Antibody Fv design against a PAAR repeat-containing protein from Mangrovibacter

Target sequence: MIRQRVIRLGDKLSRGGSVTQASGALFGGIPVVLAGDQALCAIHGPTVVTEGYPGWIMNGRLVAVEQCHTQCGCSLISSLADAGVC

Starting Fv, numbered sequentially along each chain: VH: QVQLVQSGAEVKKPGASVKVSCKASGYTFTGYIISWVRQAPGQGIEWMGWIIPRYDMTNYAQKVQGRVTMTTDRSTSTAYMDLRSLRSDDTAVYYCARGPFDEESFFFDGGSGDVWGQGTTVTVSS VL: DVVMTQSPLSLPVTLGQPASISCRSSQSLLYKDDGTYLNWFQQRPGQSPRRLIYKVSNRDSGVPDRFSGSGSGTDFTLKISRVEAEDVGFYYCMQNLHDPFTFGGGTKVEIK

Predicted starting complex, target first:
């Protein structure tokens, strides 16, 4: 079964770096990332989150989840299992 | 047995508010999401939003954003839907329904409705 | 909003014969490699909706095997292999991929 963990502030990009802006509400104490939020890729430099889960709109923007991409083509990696939020 | 039991019918005037309750039993309340839908007389079904009881996180349909508040009381396993500034076209049967939520992985796919409440008729008339 | 279009709107059927209900979405309901988010509901007069099928073809617990779902992308079908008297009512398709989640307009199944 495929799962849809949300992306939060500081979550990593597949090629290194992290999401540097999170405009969403708190989820387990950390704000969630929305499409359009900024990230810093270790390879490509400044970039933006371009995708989100179409089933959750927050402040007019899609909530970013695992395997969503940035403009530079990297994918997002959720820290939810590692954050101890559960 | 899994059950969602809703509060009784309401008659309201335009401009008032209504709060419908949905009491869950027979399952772990925080292991599922709660969706709210409504059905006006002789019409189709309209999704209003969902709430994740474990986190009190909500997602509201844009058409009702600003007028609706969904909450839960985990100690009584009860979900609530509060609709404000009522209009005559808010007359409908309101349903709560539960859907899958995997709290260990924070997986959810948005509210599907495998178990439904019996419905609450809300009539808005002057 | 994703528009869910059902046909036919009214479906008179003969007991014991097959019935087929079509649903078309205005956008694809496939999400990456996770699956297709199309559901079918039954509603008898005066009752709550009851989910029959989720993710296109998965029957809920307690749903008779005469109900089956199929389809992909934007075109979906609910089939009843042999209609029984208890199958009378309204049937709705519903998508839960795109916010806002939307229902089809419904198909009334009745015995002729």
């Amino acid at each position: 079964m495929i799962r849809q963990r949300v992306i939060r502030l500081g979550d990593k990009l597949s090629r290194g770096g992290s999401v540097t802006q999170a405009s969403g509400a708190l989820f387990g104490g950390i704000p969630v990332v929305l499409a359009g939020d900024q990230a810093l890729c270790a390879i490509h430099g400044p970039t933006v989150v371009t995708e989100g889960y179409p089933g959750w709109i927050m402040n007019g923007r899609l909530v970013a989840v695992e395997q969503c991409h940035t403009q530079c083509g990297c994918s997002l990696i959720s820290s939810l299992a590692d954050a101890g939020v559960c | 047995q899994v059950q969602l039991v809703q509060s009784g019918a309401e008659v309201k005037k335009p401009g008032a508010s209504v709060k419908v309750s949905c009491k869950a039993s027979g399952y772990t309340f925080t292991g599922y999401i709660i969706s709210w839908v409504r059905q006006a007389p002789g019409q189709g079904i309209e999704w209003m939003g969902w709430i994740i009881p474990r986190y009190d996180m909500t997602n509201y349909a844009q058409k009702v954003q600003g007028r609706v508040t969904m909450t839960t009381d985990r100690s009584t396993s009860t979900a609530y839907m509060d609709l404000r500034s009522l209009r005559s076209d808010d007359t409908a049967v309101y349903y709560c329904a539960r859907g899958p939520f995997d709290e260990e992985s924070f997986f959810f796919d948005g509210g599907s409705g495998d178990v439904w409440g019996q419905g609450t008729t809300v009539t808005v008339s002057s | 909003d994703v528009v869910m279009t059902q046909s036919p709107l009214s479906l008179p059927v003969t007991l014991g014969q097959p019935a087929s209900i079509s649903c078309r979405s205005s956008q694809s309901l496939l999400y990456k490699d996770d699956g297709t988010y199309l559901n079918w509901f039954q509603q008898r007069p005066g009752q709550s909706p009851r989910r029959l099928i989720y993710k296109v073809s998965n029957r809920d617990s307690g749903v008779p095997d005469r109900f089956s779902g199929s389809g992909s992308g934007t075109d979906f079908t609910l089939k009843i292999s042999r209609v029984e008297a208890e199958d009378v009512g309204f049937y709705y398709c519903m998508q839960n991929l795109h916010d806002p989640f939307t229902f089809g307009g419904g198909t009334k199944v009745e015995i002729k």

All structures and binding effects described here were computed, and however plausible, none was measured.

1. Heavy-chain F108L+G113M changed two CDR-H3 residues. Phe108 had rested against target Trp56, while Gly113 made no lasting contact. The mutant was predicted to bind better and became the current lead. Leu108 lay against target Tyr53, Met113 stayed off the target, and light-chain Phe101 lost its contact with target Gly55. A smaller hydrophobic side chain may fit more easily beside these target aromatics, but neither swap was tested alone.

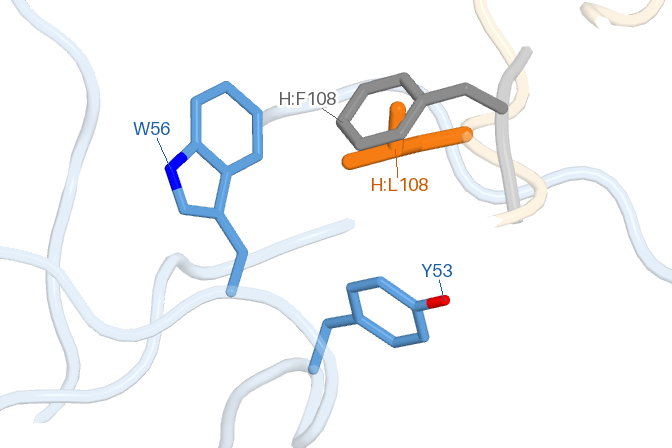
Heavy-chain F108L beside target Tyr53 and Trp56, with the old side chain gray, the new one orange and target residues blue. In every panel, a dashed line is a polar contact in that particular model; the text follows the consensus of the predictions, so the two can differ.

2. Heavy-chain L108Y was paired with light-chain D99G. Leu108 had touched target Tyr53. Asp99, in CDR-L3, had contacted target Gly55 and Ile57 and hydrogen-bonded to the backbones of Pro54 and Ile57. This mutant underperformed in silico and was dropped. Tyr108 reached target Ile2, Tyr53 and Trp56, but Gly99 kept only the backbone bond to Pro54. The lost contacts and glycine's flexibility may have outweighed anything the larger ring added.

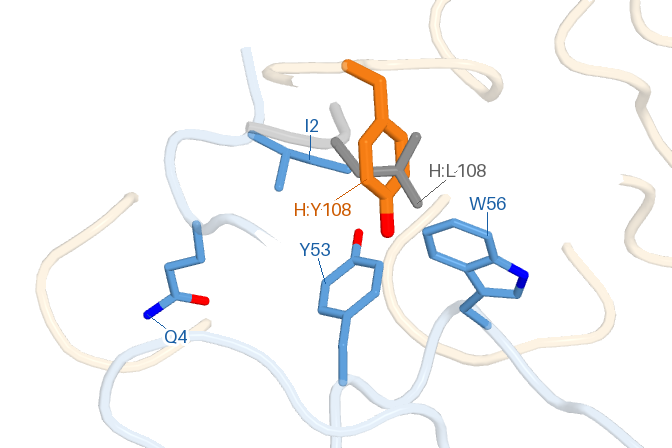
Heavy-chain L108Y with target Ile2, Gln4, Tyr53 and Trp56.

3. Light-chain D99I, made alone, replaced the same aspartate on the target's Pro54–Ile57 loop. The swap was expected to reduce affinity and was not kept. Ile99 preserved the bond to Pro54 and the contacts with Gly55 and Ile57, but not the bond to Ile57. The pose shifted, with heavy-chain Met57 and Asn59 leaving target Trp56 and heavy-chain Ile52 meeting it. Isoleucine's side chain cannot hydrogen-bond, which plausibly cost the loop an anchor in this setting.

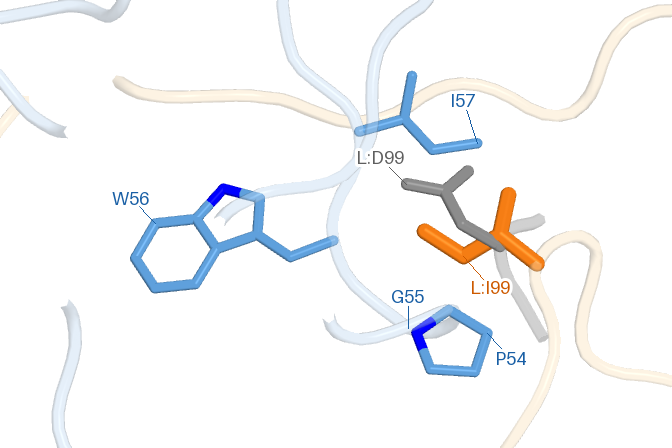
Light-chain D99I with target Pro54, Gly55, Trp56 and Ile57.

4. Light-chain H98Y altered a CDR-L3 histidine that only grazed target Pro54 and Gly55. It was predicted to be tolerated, with no clear gain, so the current lead stood. Tyr98 settled against Pro54, and heavy-chain Met57 picked up target Ala25. Aromatic rings pair well with proline, but this contact apparently added little.

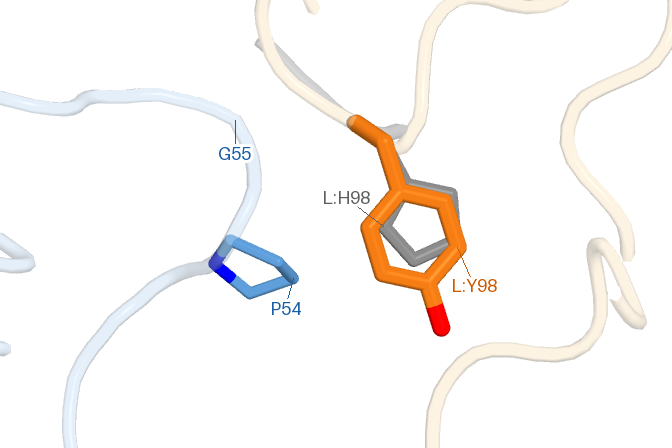
Light-chain H98Y near target Pro54 and Gly55.

5. Heavy-chain I52K+E103L changed one residue in CDR-H2 and one in CDR-H3, neither in regular contact with the target. The mutant was predicted to bind far worse and was discarded. It adopted a different pose, in which Lys52 still had no partner and Leu103 only brushed target Phe27. Direct contacts do not explain the loss, though a new charge among the hydrophobic residues of CDR-H2 could have been disruptive.

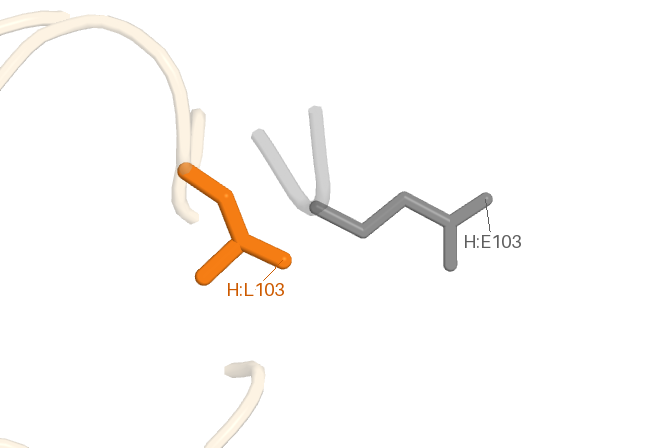
Heavy-chain E103L, with the old binder laid onto the new pose and no target residue close enough to draw.

6. Heavy-chain T58A+F106L was combined with light-chain Y31E. Thr58 had skimmed target Trp56, and Phe106 had lain against Arg5 and Leu80. Tyr31, in CDR-L1, had touched target Ile2, Gln4, Tyr53 and Pro54 and hydrogen-bonded to Gln4. The result was a poorer predicted binder and was set aside. In its altered pose, Ala58 formed a backbone bond with target Ile57, Leu106 met Phe27, and Glu31 touched only Met1. Removing two aromatic rings, one in exchange for a charge, probably weakened the original fit.

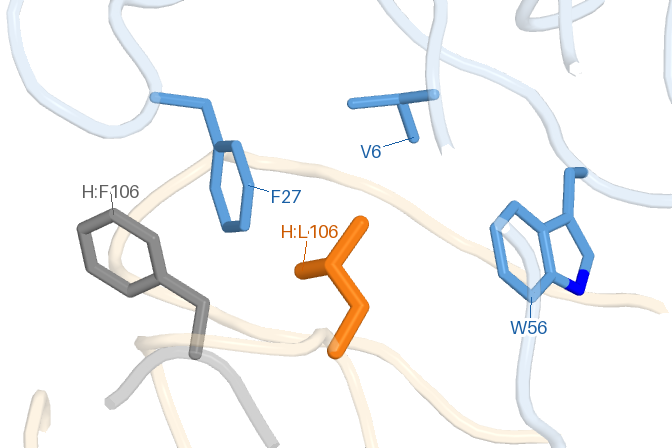
Heavy-chain F106L near target Val6, Phe27 and Trp56, with the old binder laid onto the new pose.

7. Light-chain Y31W+H98Y+D99I joined two earlier swaps to a different replacement for Tyr31, the residue beside target Ile2, Gln4, Tyr53 and Pro54. His98 and Asp99 had faced the target's Pro54–Ile57 loop. The mutant outperformed the current lead in silico and replaced it. Trp31 gave up Ile2 and the hydrogen bond to Gln4, but spread across target Gln4, Gly52, Tyr53, Pro54, Val65 and Cys68. Tyr98 and Ile99 made the same contacts as when tried singly, and heavy-chain Asn59 now bonded to the backbone of target Ile57, possibly standing in for Asp99. Since H98Y alone was neutral and D99I alone unfavorable, the broad indole was the likeliest source of the gain, although the swaps may have cooperated.

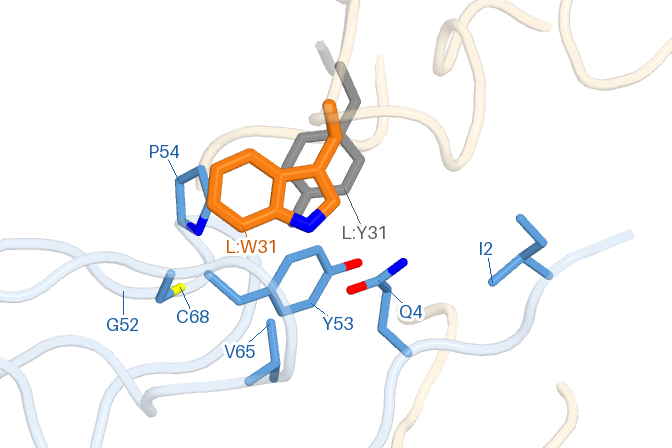
Light-chain Y31W among target Ile2, Gln4, Gly52, Tyr53, Pro54, Val65 and Cys68.

8. Heavy-chain N59D accompanied light-chain D34N+I99V. Asn59 had bonded to the backbone of target Ile57, Asp34 had touched Gln4, and Ile99 had lined the Pro54–Ile57 loop. These conservative swaps were predicted to be very damaging and were rejected. Asp59 and Val99 kept their predecessors' contacts, but Asn34 left Gln4, which light-chain Asp33 met instead. Light-chain Trp31 lost target Val65, while heavy-chain Met57 and Phe101 lost Met58 and Phe27, respectively. This scattered loosening, or a poorly solvated charge at Asp59, may have contributed, but no single cause stood out.

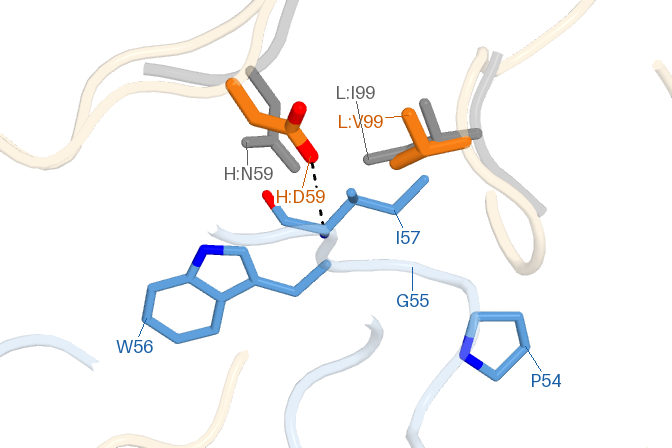
Light-chain I99V and heavy-chain N59D with target Pro54, Gly55, Trp56 and Ile57.

9. Heavy-chain F101M+F106T was tried with light-chain F101Y. Heavy-chain Phe101 had touched target Phe27, and Phe106 had by then nestled among Val6, Phe27, Gly28 and Leu80. Light-chain Phe101 had rested on target Gly55. Predicted binding was worse, and the current lead was retained. Met101 lost touch with the target and Thr106 held only Phe27, although light-chain Tyr101 added a hydrogen bond to the Gly55 backbone. Small, polar threonine probably could not cover the hydrophobic patch as phenylalanine had.

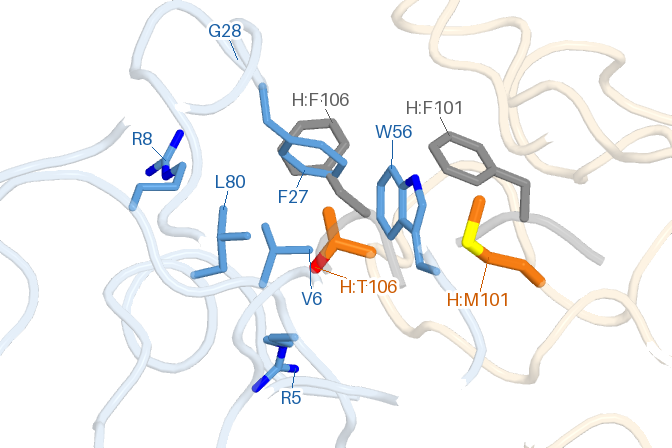
Heavy-chain F106T and F101M with target residues including Val6, Phe27, Gly28 and Leu80.

10. Heavy-chain S105V+F107V and light-chain L97V introduced valine at three sites. Ser105 had touched target Arg5 and formed a backbone bond with Val6, and Phe107 had contacted Gln4, Tyr53 and Val65. Leu97 had lain against target Tyr53 and Pro54, with a backbone bond to Gly55. The mutant was a far poorer predicted binder and was abandoned. No reliable pose emerged, so its contacts were unknown. Shortening two side chains around Tyr53 may have left gaps, and a branched residue at 105 may have strained the loop.

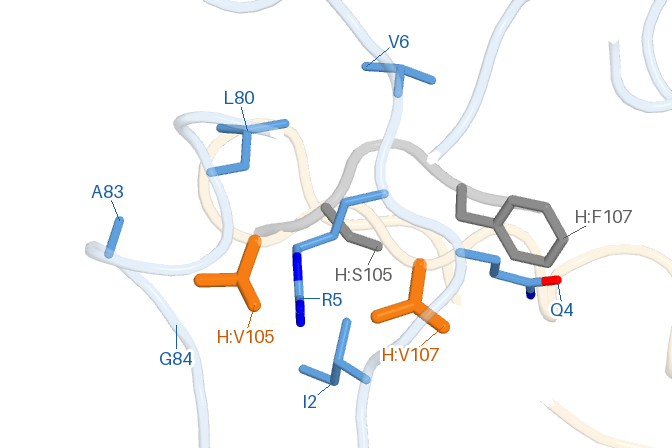
Heavy-chain F107V and S105V near target residues including Gln4, Arg5, Val6 and Leu80.

11. Light-chain K32G removed a CDR-L1 lysine that had formed a salt bridge with target Glu51 and leaned on Gln67. This single swap was expected to reduce affinity sharply and was not carried forward. Gly32 had no salt bridge and scarcely reached Gln67, and neighboring Trp31 lost target Val65. The lysine likely supplied both a matching charge and support for the loop that positions the tryptophan.

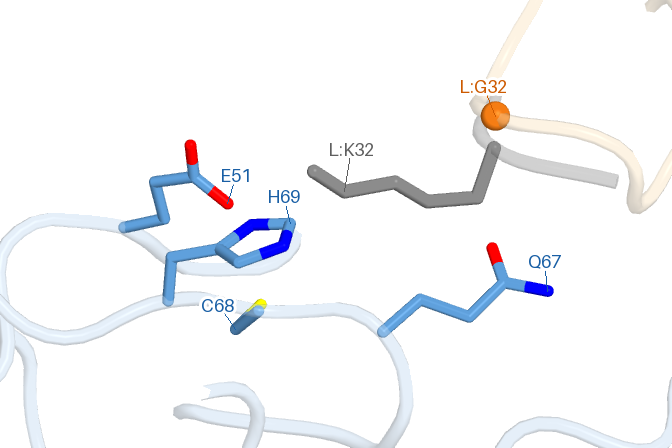
Light-chain K32G with target Glu51, Gln67, Cys68 and His69.

12. Light-chain K55S+Y98L replaced a CDR-L2 lysine with no persistent target contact and the tyrosine beside target Pro54. The pair underperformed in silico, leaving the current lead in place. Ser55 remained away from the target and Leu98 still touched Pro54. Elsewhere, light-chain Asp33 lost a hydrogen bond to target Gln67, and heavy-chain Phe107 gained Arg3. Leucine may suit the proline less than a ring does, or Lys55 may have steadied the acidic CDR-L1 loop.

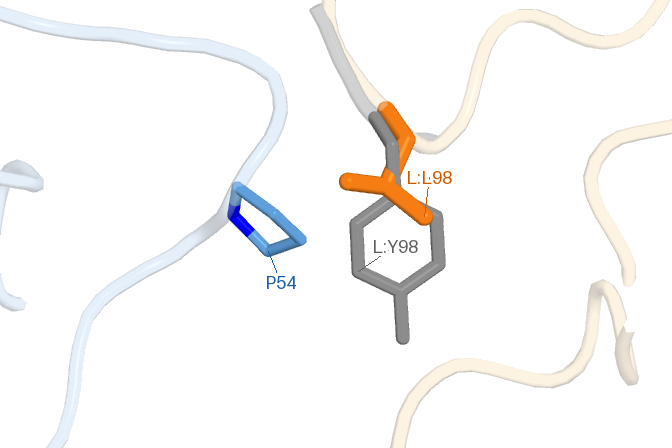
Light-chain Y98L beside target Pro54.

13. Heavy-chain P100Y changed a proline near the start of CDR-H3 that had no sustained contact with the target. The mutant was predicted to bind better and took over as the current lead. Tyr100 did not engage the target either, so contacts offered no explanation. Releasing proline's backbone constraint, or adding packing within the antibody, may have helped CDR-H3 hold its binding shape.

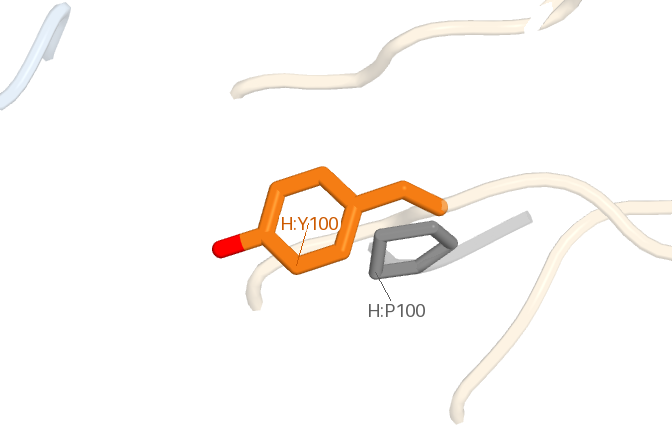
Heavy-chain P100Y, with no target residue close enough to draw.

14. Heavy-chain G31S+E104V went in with light-chain L30Q. Gly31 and Leu30 had stayed clear of the target, while Glu104 had lightly touched its Leu80, Ala81 and Ala83. Predicted binding was about the same, and the swaps were not adopted. Ser31 and Gln30 found no partners, and Val104 only grazed Leu80. These peripheral positions seemed to matter little.

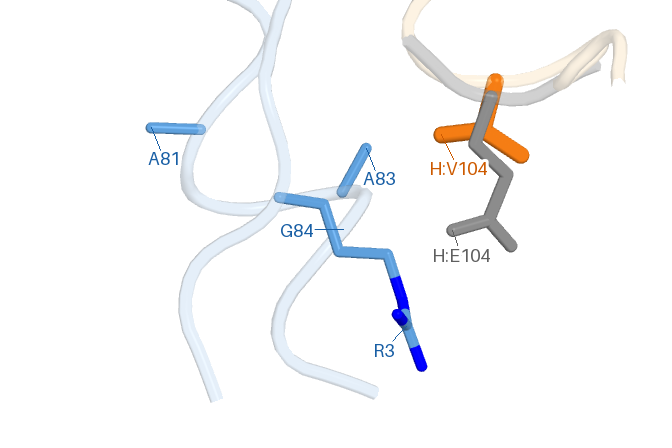
Heavy-chain E104V near target Arg3, Ala81, Ala83 and Gly84.

15. Light-chain L97W enlarged the CDR-L3 leucine that had sat against target Tyr53 and Pro54 and shared a backbone bond with Gly55. The swap was predicted to be severely damaging and was dropped. The mutant could not be placed on the target with confidence. The indole was probably too bulky for this site and may have forced the paired backbones apart.

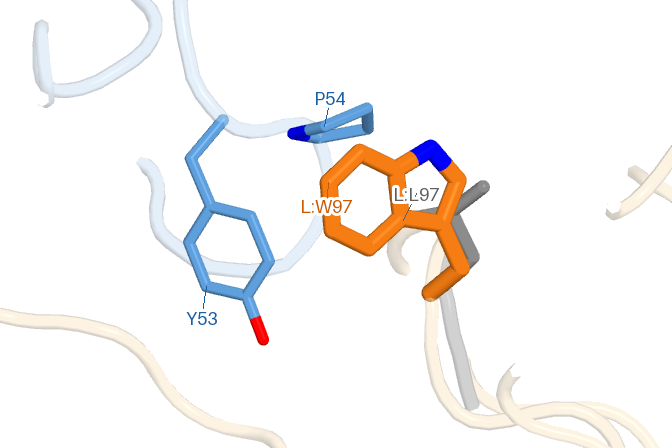
Light-chain L97W by target Tyr53 and Pro54, with the mutant laid onto the earlier design's pose.

16. Heavy-chain F107D was combined with light-chain K32G+I99L. Phe107 had contacted target Gln4, Tyr53 and Val65, Lys32 had paired with Glu51, and Ile99 had lined the Pro54–Ile57 loop. The mutant underperformed badly in silico and was rejected. Its pose was too uncertain to assign contacts. K32G had already caused a large predicted loss alone, and aspartate in a largely hydrophobic site may have compounded it. The effect of I99L could not be separated.

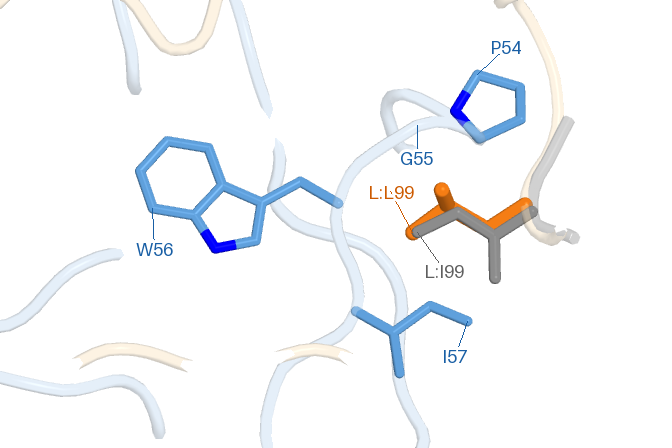
Light-chain I99L by target Pro54, Gly55, Trp56 and Ile57, with the mutant laid onto the earlier design's pose.

The best design overall was mutant 13, carrying heavy-chain P100Y+F108L+G113M and light-chain Y31W+H98Y+D99I. It was predicted to bind far better than the starting Fv, with a confidently modelled interface.

Final sequence: VH: QVQLVQSGAEVKKPGASVKVSCKASGYTFTGYIISWVRQAPGQGIEWMGWIIPRYDMTNYAQKVQGRVTMTTDRSTSTAYMDLRSLRSDDTAVYYCARGYFDEESFFLDGGSMDVWGQGTTVTVSS VL: DVVMTQSPLSLPVTLGQPASISCRSSQSLLWKDDGTYLNWFQQRPGQSPRRLIYKVSNRDSGVPDRFSGSGSGTDFTLKISRVEAEDVGFYYCMQNLYIPFTFGGGTKVEIK

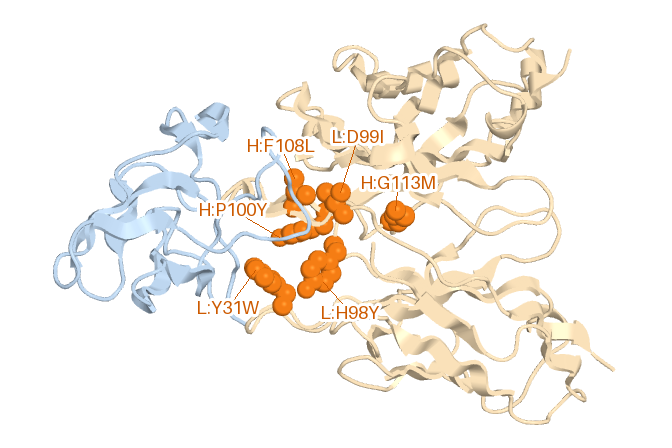
The final complex, with the target pale blue, the binder pale orange and side chains that differ from the start as orange spheres.

The predictions favored hydrophobic coverage of the target's Tyr53–Ile57 stretch, secured by hydrogen bonds to its backbone from light-chain Leu97 and Ile99 and heavy-chain Asn59. The clearest preferences were a positively charged lysine at light-chain 32, opposite target Glu51, and a moderately sized leucine at light-chain 97. Evidence from combined swaps also favored a broad aromatic at light-chain 31, leucine at heavy-chain 108, and phenylalanines at heavy-chain 106 and 107, facing the target's Phe27–Leu80 and Tyr53–Val65 patches, respectively. Light-chain 98 accepted histidine or tyrosine, and isoleucine at light-chain 99 was favored only alongside Trp31 and Tyr98. Tyrosine was preferred to proline at heavy-chain 100 despite making no target contact.

The predictions argued against removing the Glu51 salt bridge, crowding light-chain 97, or replacing the contacting aromatics of CDR-L1 and CDR-H3 with small or acidic residues. New charges in CDR-H2 also appeared only in mutants predicted to bind far worse.